A surface that mixes acidic, basic and nonpolar side chains poses a chemical problem for an antibody, which must accommodate charges of both signs while covering the hydrophobic patches between them. The site examined here is such a surface, formed by helices and loops of a glycoside hydrolase from the leotiomyceta fungi. All structures and binding effects below are computed, and only experiments could confirm them.

Target sequence: MSWFTWIALVVALQVVHQVHARAVFAHFMVTNSENYTLTDWEKDMKLAQSAHIDTFALNMAYLDKANDASVAMAFTAANTVGFKLLFSFDYAGNGAWDQAAVIKMIQQYGSNGAYFLCLINLI

Starting antibody Fv: VH: QVQLVQSGAEVKKPGASVKVSCRASGYTFTFLRISWVRQAPGQGLEWMGWILLDEGPTDYSQKLQGRVTMTTDTSTNTVYMELRTLQSDDTAVYYCARIDGYGGYSSEEGRKSVWGQGTTVTVSS VL: DVVMTQSPLSLPVTLGQPASISCRSSQSLLNLRGNTRLNWFQQGPGQSPRRLIYKVSNRDSGVPDRFSGSGSGTDFTLKISRVEAEDVGVYYCMQDVQYPDTFGGGTKVEIK

This is the structural model for those sequences.
């Protein structure tokens, strides 16, 4: 699966949500969740829901250690709470992402039930 | 408190494989990152990789990529490290560890650095 | 990979005297959250490593206050203000700003 294909899917998903106003999402800097517990994620997601935010765009810097346990935790919490997540790969923080690392993240989480899917051509 | 208990010492011949176990206890174990670190006789500490206990994501050192496999058994809270195609310079004490306190525990004690007792692996003809 | 260089490799000390161990990294250990991710470990004879200091200067619970850490950027120091017999062992600095986690070569502290 090509890197450009996944970027296009993420961008298109965000645009469709904004145009329809059926879901509202917020940018979430994953590095700030390094020490999150599962409860911390559930609290943040419930707080976001109370403000009518349905989705976090998880902004991730390359090689950031929060991308490991904290992202796994976020998906568990999102499935419990009924919240959605999508990835935003940040090329500015720690430089460019290695293509294999992007693919690995998408392969690991892209079919998770909490991963936000917006069917671009099915509006 | 989290405790890490490892399997016993092993003697292997070059070309064989070894599989070391590390059982975690003491907390509710969601998202526990376990690292493997080895120490050759008279040498320093070398990071080998990590595995996330519940989910099983792994990352291995580039040096060992292709020879090492880390797996989990969540029913026993155990991680395994298998090192294949052993050579004499793989002789070392192998530690499983929570080196730093990344990840979500409900308490400060779940975030502490914890090391297993070590497993001596000897590779000799 | 971030290279960690320790000096000295061997440090014979007299009981009750201070000791100082140096660690230098090949790049800044400052992470995106503004924390400098330099740690110190102690390994007694025949024992597993134990963390003493995290984030340059923070002592772990149960670590005596005669141990202190300092430094910034790429240059770091562990000090033992008054060495006791139980301080014998090998000391390692370690960075955890990025994978792979890397350790210094170790400093063996022993009593003269």
């Amino acid at each position: 699966m090509s890197w450009f294909t996944w970027i296009a899917l993420v961008v298109a998903l965000q645009v469709v949500h904004q145009v329809h106003a059926r879901a509202v999402f917020a940018h979430f800097m994953v590095t700030n969740s390094e020490n999150y517990t599962l409860t911390d994620w559930e609290k943040d997601m419930k707080l976001a829901q109370s403000a009518h935010i349905d989705t976090f765009a998880l902004n991730m810097a390359y090689l950031d250690k929060a991308n490991d346990a904290s992202v796994a935790m976020a998906f568990t919490a999102a499935n419990t709470v009924g919240f959605k997540l999508l990835f935003s790969f940040d090329y500015a923080g720690n430089g460019a992402w290695d293509q294999a690392a992007v693919i690995k993240m998408i392969q690991q989480y892209g079919s998770n039930g909490a991963y936000f899917l917006c069917l671009i051509n099915l509006i | 408190q989290v405790q890490l208990v490892q399997s016993g010492a092993e003697v292997k011949k070059p070309g064989a494989s070894v599989k070391v176990s590390c059982r975690a206890s003491g907390y509710t174990f969601t998202f526990l990152r376990i690292s493997w670190v080895r120490q050759a006789p008279g040498q320093g500490l070398e990071w080998m990789g990590w595995i996330l206990l519940d989910e099983g994501p792994t990352d291995y050192s580039q040096k060992l990529q292709g020879r090492v496999t880390m797996t989990t058994d969540t029913s026993t809270n155990t991680v395994y490290m298998e090192l294949r195609t052993l050579q004499s310079d793989d002789t070392a004490v192998y530690y499983c560890a929570r080196i730093d306190g990344y990840g979500g525990y409900s308490s400060e004690e779940g975030r502490k650095s914890v090391w297993g007792q070590g497993t001596t692996v000897t590779v000799s003809s | 990979d971030v290279v960690m260089t320790q000096s000295p490799l061997s440090l014979p000390v007299t009981l009750g005297q201070p000791a100082s161990i140096s660690c230098r990294s090949s790049q800044s250990l400052l992470n995106l959250r503004g924390n400098t991710r330099l740690n110190w470990f102690q390994q007694g004879p025949g024992q597993s490593p134990r963390r003493l200091i995290y984030k340059v200067s923070n002592r772990d619970s149960g670590v005596p206050d005669r141990f202190s850490g300092s430094g910034s950027g790429t240059d770091f120091t562990l000090k033992i203000s008054r060495v006791e017999a139980e301080d014998v062992g090998v000391y390692y600095c370690m960075q955890d700003v990025q994978y792979p986690d890397t350790f210094g070569g170790g400093t063996k502290v022993e009593i003269k």

Residues are numbered sequentially along each chain, not by an antibody scheme. Antibody residues are labelled heavy-chain or light-chain, and the residues they contact belong to the target. In the starting model, the heavy chain meets the target helix running from D68 to T76 and reaches K104 and Q108, while the light chain covers T31, E34, L63 and N94. Both chains contact K65 and D68. Each mutant is compared with the parent sequence, meaning the highest-ranked design up to that point.

Mutant 1 combines P to I at heavy-chain position 57, Q to N at light-chain position 98 and D to N at light-chain position 101. In the parent sequence, the proline rests against Q108, the glutamine lies on L63 and the aspartate forms a salt bridge with K65. The mutant ranks far worse, and its placement on the target is uncertain. Neutralizing a partner of K65 is a plausible cause, but the three replacements cannot be separated.

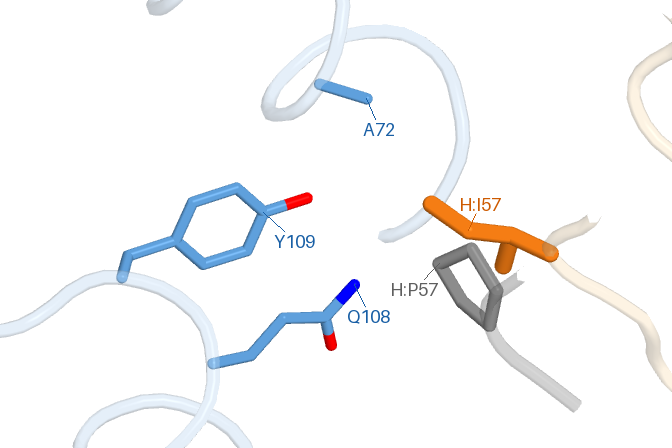
P to I at heavy-chain position 57 near target A72, Q108 and Y109, with the old side chain in gray, the new one in orange and target residues in blue. These views use one predicted model apiece and draw its polar contacts as dashes; only those that persist from model to model count as bonds in the text.

Mutant 2 carries Q to W at light-chain position 98, the CDR-L3 residue that lies on L63. The modelled interface deteriorates. Tryptophan reaches N94 as well as L63, but light-chain R33 loses its salt bridge with E34, light-chain D96 loses its backbone hydrogen bond to K65, and heavy-chain R33 now sits close to the like charge of K65. In this setting, the larger ring appears to gain contact at the expense of polar interactions elsewhere.

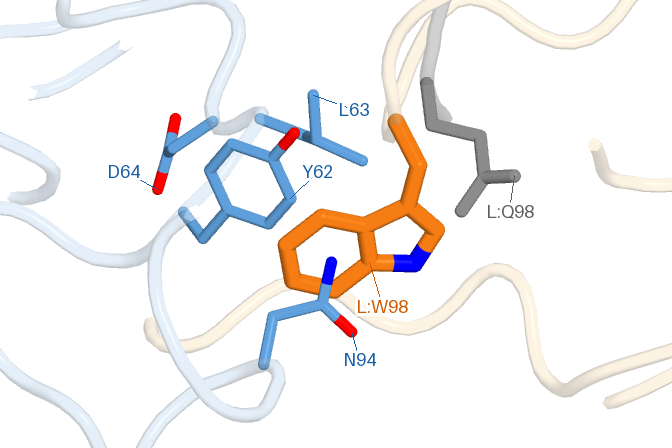
Q to W at light-chain position 98, with target Y62, L63, D64 and N94.

In mutant 3, the replacement is E to I at heavy-chain position 55, where the CDR-H2 glutamate only grazes A72 and T76. This design ranks worse. No reliable binding geometry emerges, and the glutamate's marginal contacts do not explain the loss.

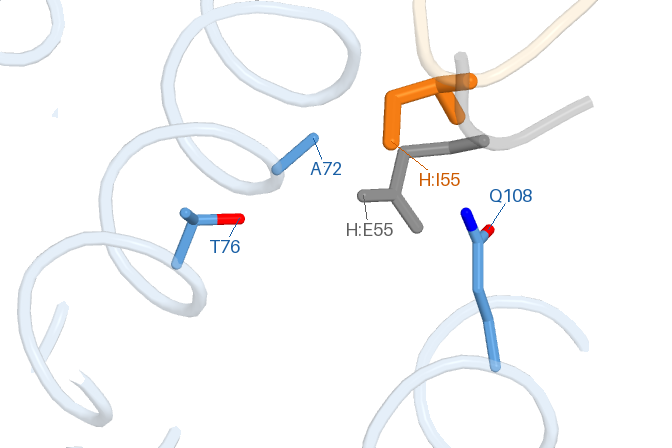
E to I at heavy-chain position 55, with target A72, T76 and Q108.

Mutant 4 introduces S to F at heavy-chain position 106, a CDR-H3 serine in faint contact with T37. The result is a worse rank, again without a dependable model of the complex. There may be too little room for an aromatic ring here.

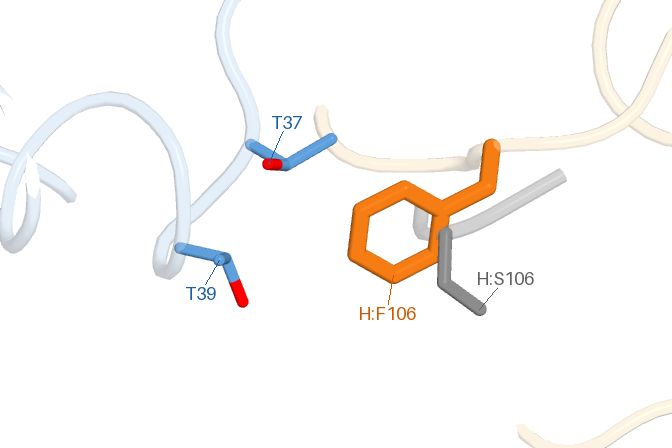
S to F at heavy-chain position 106, with target T37 and T39.

Mutant 5 makes the replacement Y to W at light-chain position 99, where the CDR-L3 tyrosine lies against K65 and hydrogen-bonds to D68. The modelled interface improves, and this mutant becomes the parent sequence. Tryptophan gives up the bond to D68 but covers both L63 and K65, and its backbone hydrogen-bonds to that of L63. The broader ring probably suits the nonpolar surface formed by the leucine and the lysine's hydrocarbon stem.

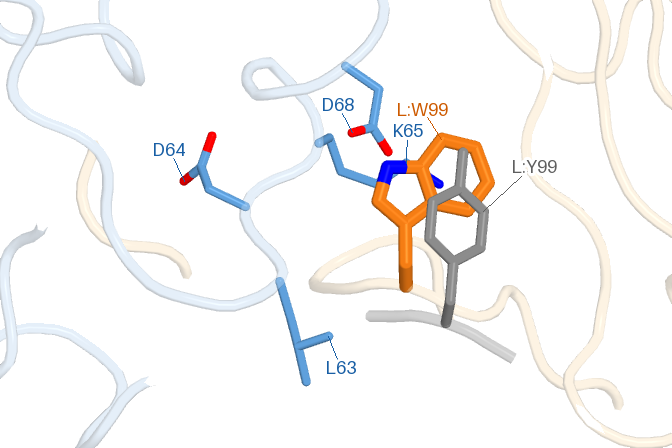
Y to W at light-chain position 99, with target L63, D64, K65 and D68.

Mutant 6 has D to H at light-chain position 96, where the aspartate now makes only slight contact with K65. It ranks far worse, and the antibody cannot be placed with confidence. Histidine removes a negative charge near the lysine and adds bulk, either of which could contribute.

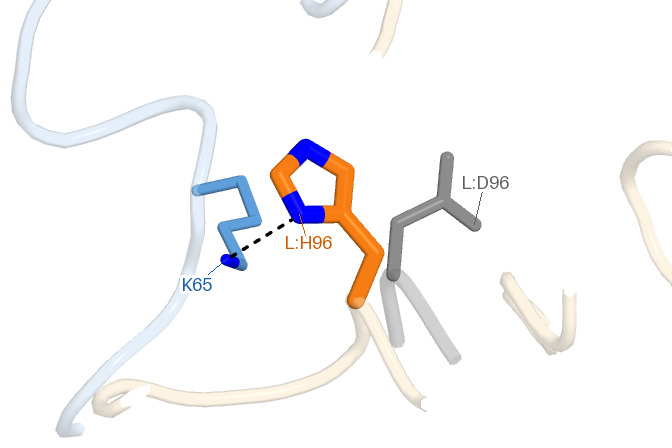
D to H at light-chain position 96, with target K65.

In mutant 7, L to G at heavy-chain position 52 alters the CDR-H2 residue that sits against A69. The modelled interface deteriorates sharply, leaving no trustworthy arrangement of the complex. Glycine likely leaves a gap over the small alanine and may also loosen the loop.

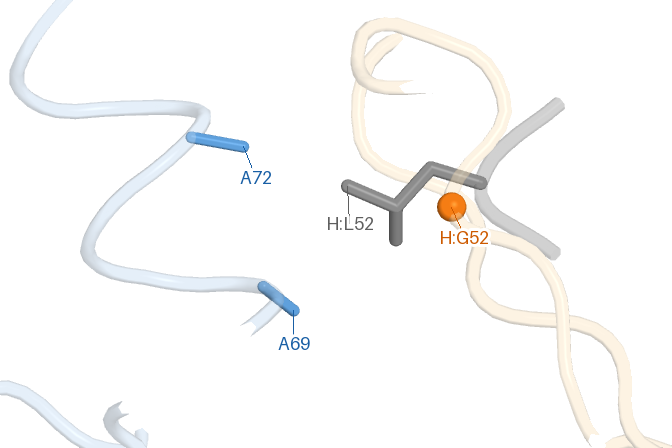
L to G at heavy-chain position 52, superimposed on the parent's pose, with target A69 and A72.

Mutant 8 combines P to G at heavy-chain position 57, T to S at heavy-chain position 58 and Q to W at light-chain position 98. In the parent sequence, the proline brushes A72 and Q108, the threonine brushes K104 and the glutamine lies on L63. The combination ranks better, and all three replacements are carried forward. Tryptophan spreads over L63, D64 and N94, while the backbones of heavy-chain S58 and G56 hydrogen-bond to K104 and Q108, respectively. Heavy-chain R33 also settles against D68, and light-chain L32 against T31.

Smaller side chains may let CDR-H2 approach the target more closely, but no single replacement can be credited. The same tryptophan is unfavorable in mutant 2, so its value may depend on the heavy-chain changes or on the neighboring light-chain W99.

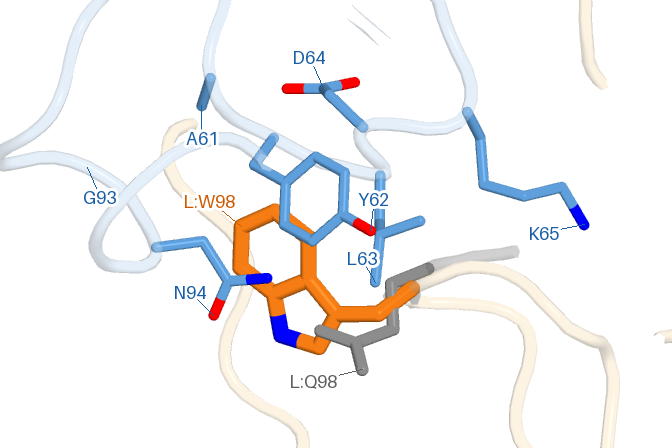
Q to W at light-chain position 98, with target residues A61 through K65, G93 and N94.

Mutant 9 carries D to G at light-chain position 96, whose aspartate remains at the fringe of K65. The rank is worse. Glycine stays marginally in contact with the lysine, and CDR-L1 gains contacts with M29, N32 and E34, but heavy-chain R33 no longer rests against D68. Since both histidine and glycine fall short of aspartate, bulk alone is an unlikely explanation, and the negative charge near K65 probably matters.

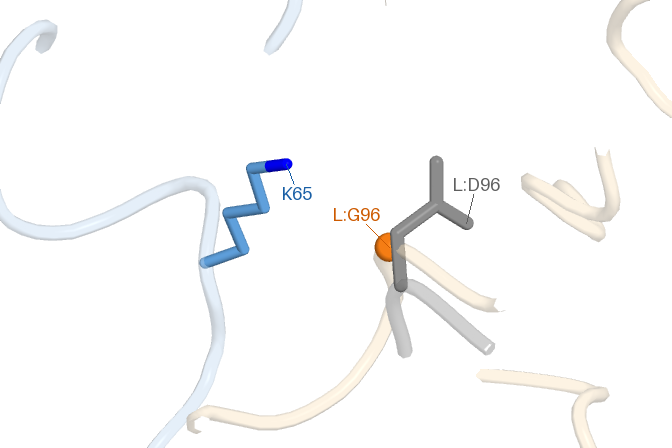
D to G at light-chain position 96, with target K65.

Mutant 10 introduces T to I at heavy-chain position 30, a CDR-H1 threonine that skims M73. The modelled interface deteriorates. Isoleucine makes an equally faint contact with L38 instead, so the added hydrophobic surface seems to find little to cover. The contacts offer no clearer reason.

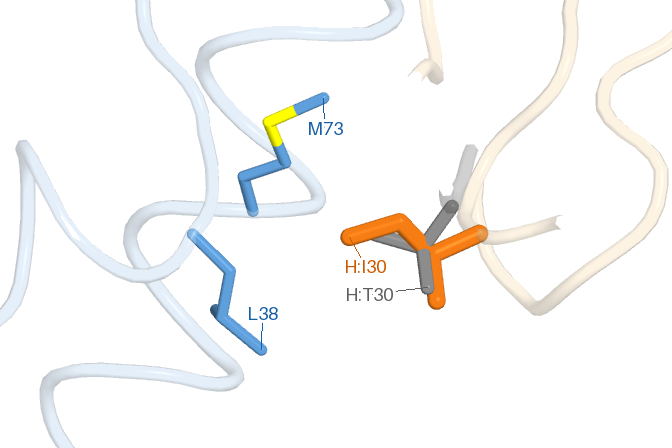
T to I at heavy-chain position 30, with target L38 and M73.

Mutant 11 combines R to Y at heavy-chain position 33, W to R at light-chain position 98 and W to Y at light-chain position 99. The CDR-H1 arginine forms a salt bridge with D68 and hydrogen-bonds to the K65 backbone, while lying near that lysine's positive charge. Between them, the tryptophans contact L63, D64, K65 and N94. This mutant ranks far worse and yields no credible pose. Losing both large rings could expose the L63 patch, although the individual effects are unresolved.

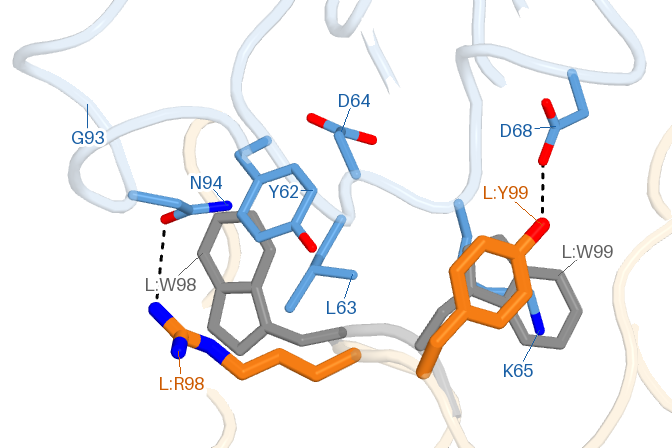
W to Y at light-chain position 99 and W to R at light-chain position 98, with target Y62 through K65, D68, G93 and N94.

Mutant 12 has only R to I at heavy-chain position 33, replacing the arginine that pairs with D68 and lies beside K65. It ranks better and becomes the parent sequence. Isoleucine rests on A69, heavy-chain Y102 comes to lie against K65 and A66, and light-chain W99 now hydrogen-bonds to D68. Neither heavy-chain position 33 nor light-chain R37 still holds a positive charge close to K65. Relief of this repulsion and the new nonpolar contacts probably outweigh the lost salt bridge, particularly as D68 finds another polar partner.

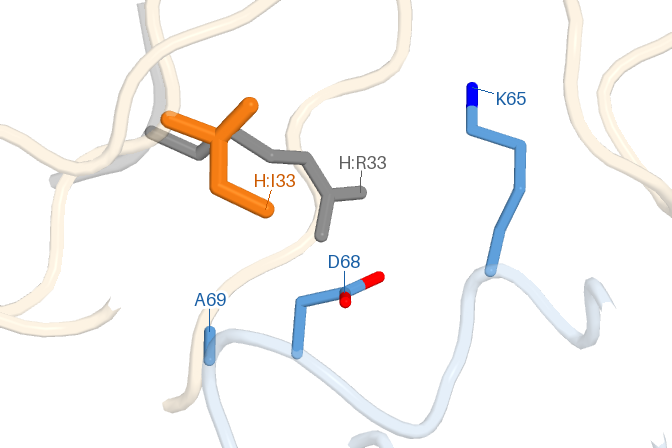
R to I at heavy-chain position 33, with target K65, D68 and A69.

Mutant 13 makes the single replacement W to Y at light-chain position 99, where tryptophan covers L63 and K65 and hydrogen-bonds to D68 and the L63 backbone. A large deterioration of the modelled interface follows. Yet tyrosine keeps all these interactions and also lies against D68, while light-chain N31 and N35 gain hydrogen bonds to E34. The contacts therefore do not explain the result, although it agrees with mutant 5 in favoring the larger ring.

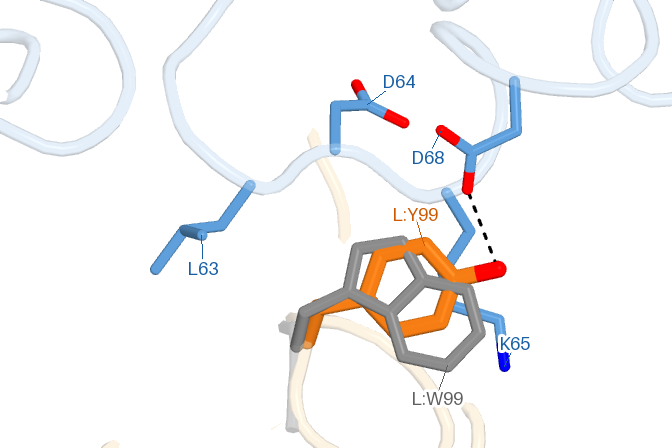
W to Y at light-chain position 99, with target L63, D64, K65 and D68.

Mutant 14 carries E to I at heavy-chain position 55, where the glutamate now just reaches Q108. The rank is essentially unchanged, and the parent sequence is retained. Isoleucine only grazes A72 and Q108, and light-chain L32 gains contact with M29. Together with mutant 3, this suggests a peripheral position where isoleucine offers no advantage and is tolerated only in some backgrounds.

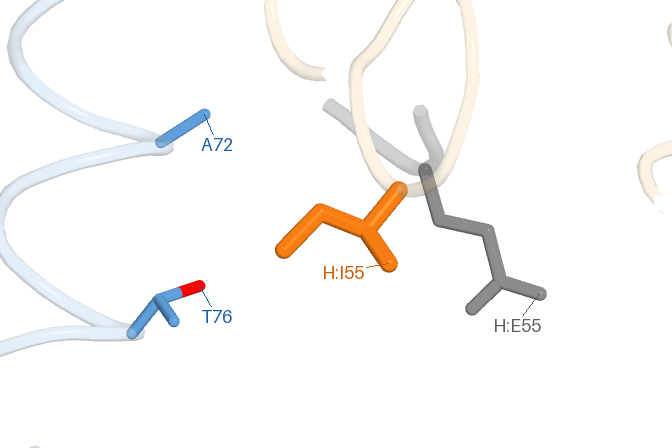
E to I at heavy-chain position 55, with target A72 and T76.

In mutant 15, G to F at heavy-chain position 57 replaces a glycine in slight contact with Q108. The design ranks about level with the parent sequence, which is kept. Phenylalanine lies against Q108 and Y109, and CDR-L1 adds contacts with M29 and E34, without net benefit. The position evidently has room for a ring, so small size here is unlikely to explain the gain in mutant 8 by itself.

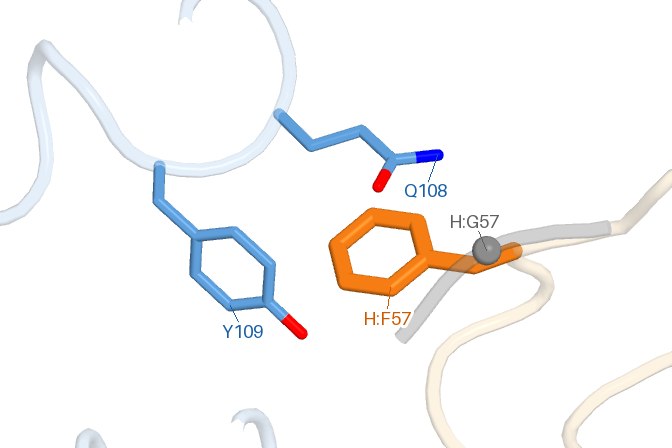
G to F at heavy-chain position 57, with target Q108 and Y109.

Mutant 16 introduces D to P at heavy-chain position 100, a CDR-H3 aspartate that forms a salt bridge with K65. The modelled interface deteriorates greatly. Proline makes no persistent contact with the target, and a new hydrogen bond from light-chain N31 to E34 does not compensate. The lost charge pair is a likely cause, though proline may also distort the loop.

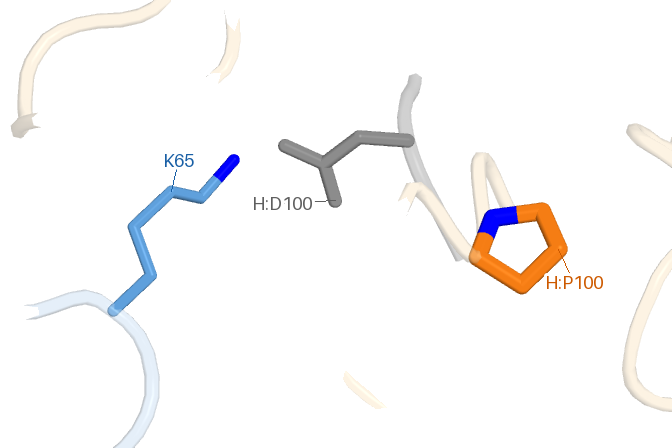
D to P at heavy-chain position 100, with target K65.

Mutant 17 has F to L at heavy-chain position 31, where the CDR-H1 phenylalanine spans A72, M73 and T76. It ranks worse. Leucine retains A72 and M73 but loses T76, and the rank falls despite new CDR-L1 hydrogen bonds to E34. The aromatic ring probably covers this face of the helix more completely.

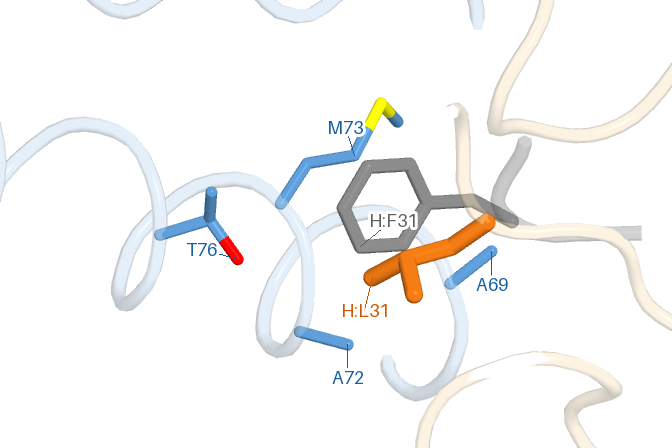
F to L at heavy-chain position 31, with target A69, A72, M73 and T76.

The best design overall is mutant 12, which ranks far better than the starting antibody and has a confidently predicted interface. It carries heavy-chain I33, G57 and S58 together with light-chain W98 and W99.

Final sequence: VH: QVQLVQSGAEVKKPGASVKVSCRASGYTFTFLIISWVRQAPGQGLEWMGWILLDEGGSDYSQKLQGRVTMTTDTSTNTVYMELRTLQSDDTAVYYCARIDGYGGYSSEEGRKSVWGQGTTVTVSS VL: DVVMTQSPLSLPVTLGQPASISCRSSQSLLNLRGNTRLNWFQQGPGQSPRRLIYKVSNRDSGVPDRFSGSGSGTDFTLKISRVEAEDVGVYYCMQDVWWPDTFGGGTKVEIK

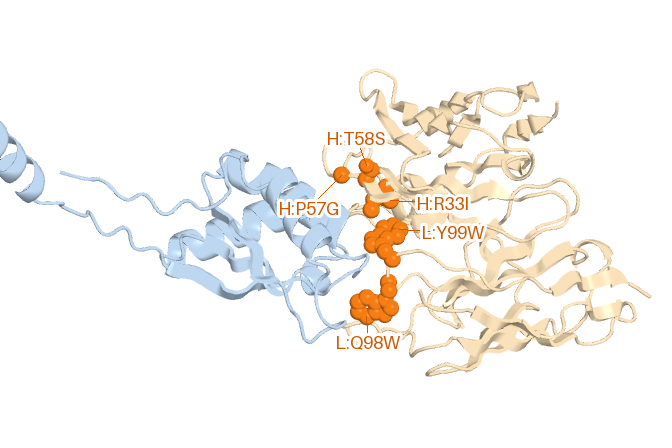
The final complex, with the target in pale blue, the antibody in pale orange and side chains that differ from the start as orange spheres.

For this target, the predictions favor a binder that surrounds K65 with acidic and aromatic side chains. Heavy-chain D100 and light-chain D101 form salt bridges with it, light-chain D96 lies alongside, and heavy-chain Y102 and light-chain W99 rest against it. Tryptophan is preferred to tyrosine at light-chain position 99, whereas W98, which covers L63, D64 and N94, is supported only in combination with other replacements. The target helix calls for nonpolar side chains of sufficient reach: heavy-chain I33 and L52 on A69, and F31 across A72, M73 and T76. Further contacts, not tested individually, include heavy-chain W50 on D68, the salt bridges of heavy-chain D59 with K104 and light-chain R33 with E34, and CDR-H2 backbone bonds to K104 and Y109.

The predictions argue against placing a positive charge beside K65, removing the aspartates around it, or shrinking heavy-chain F31 or L52. Hydrophobic replacements at the margins, at heavy-chain positions 30, 55, 57 and 106, bring no predicted gain in binding and sometimes a loss.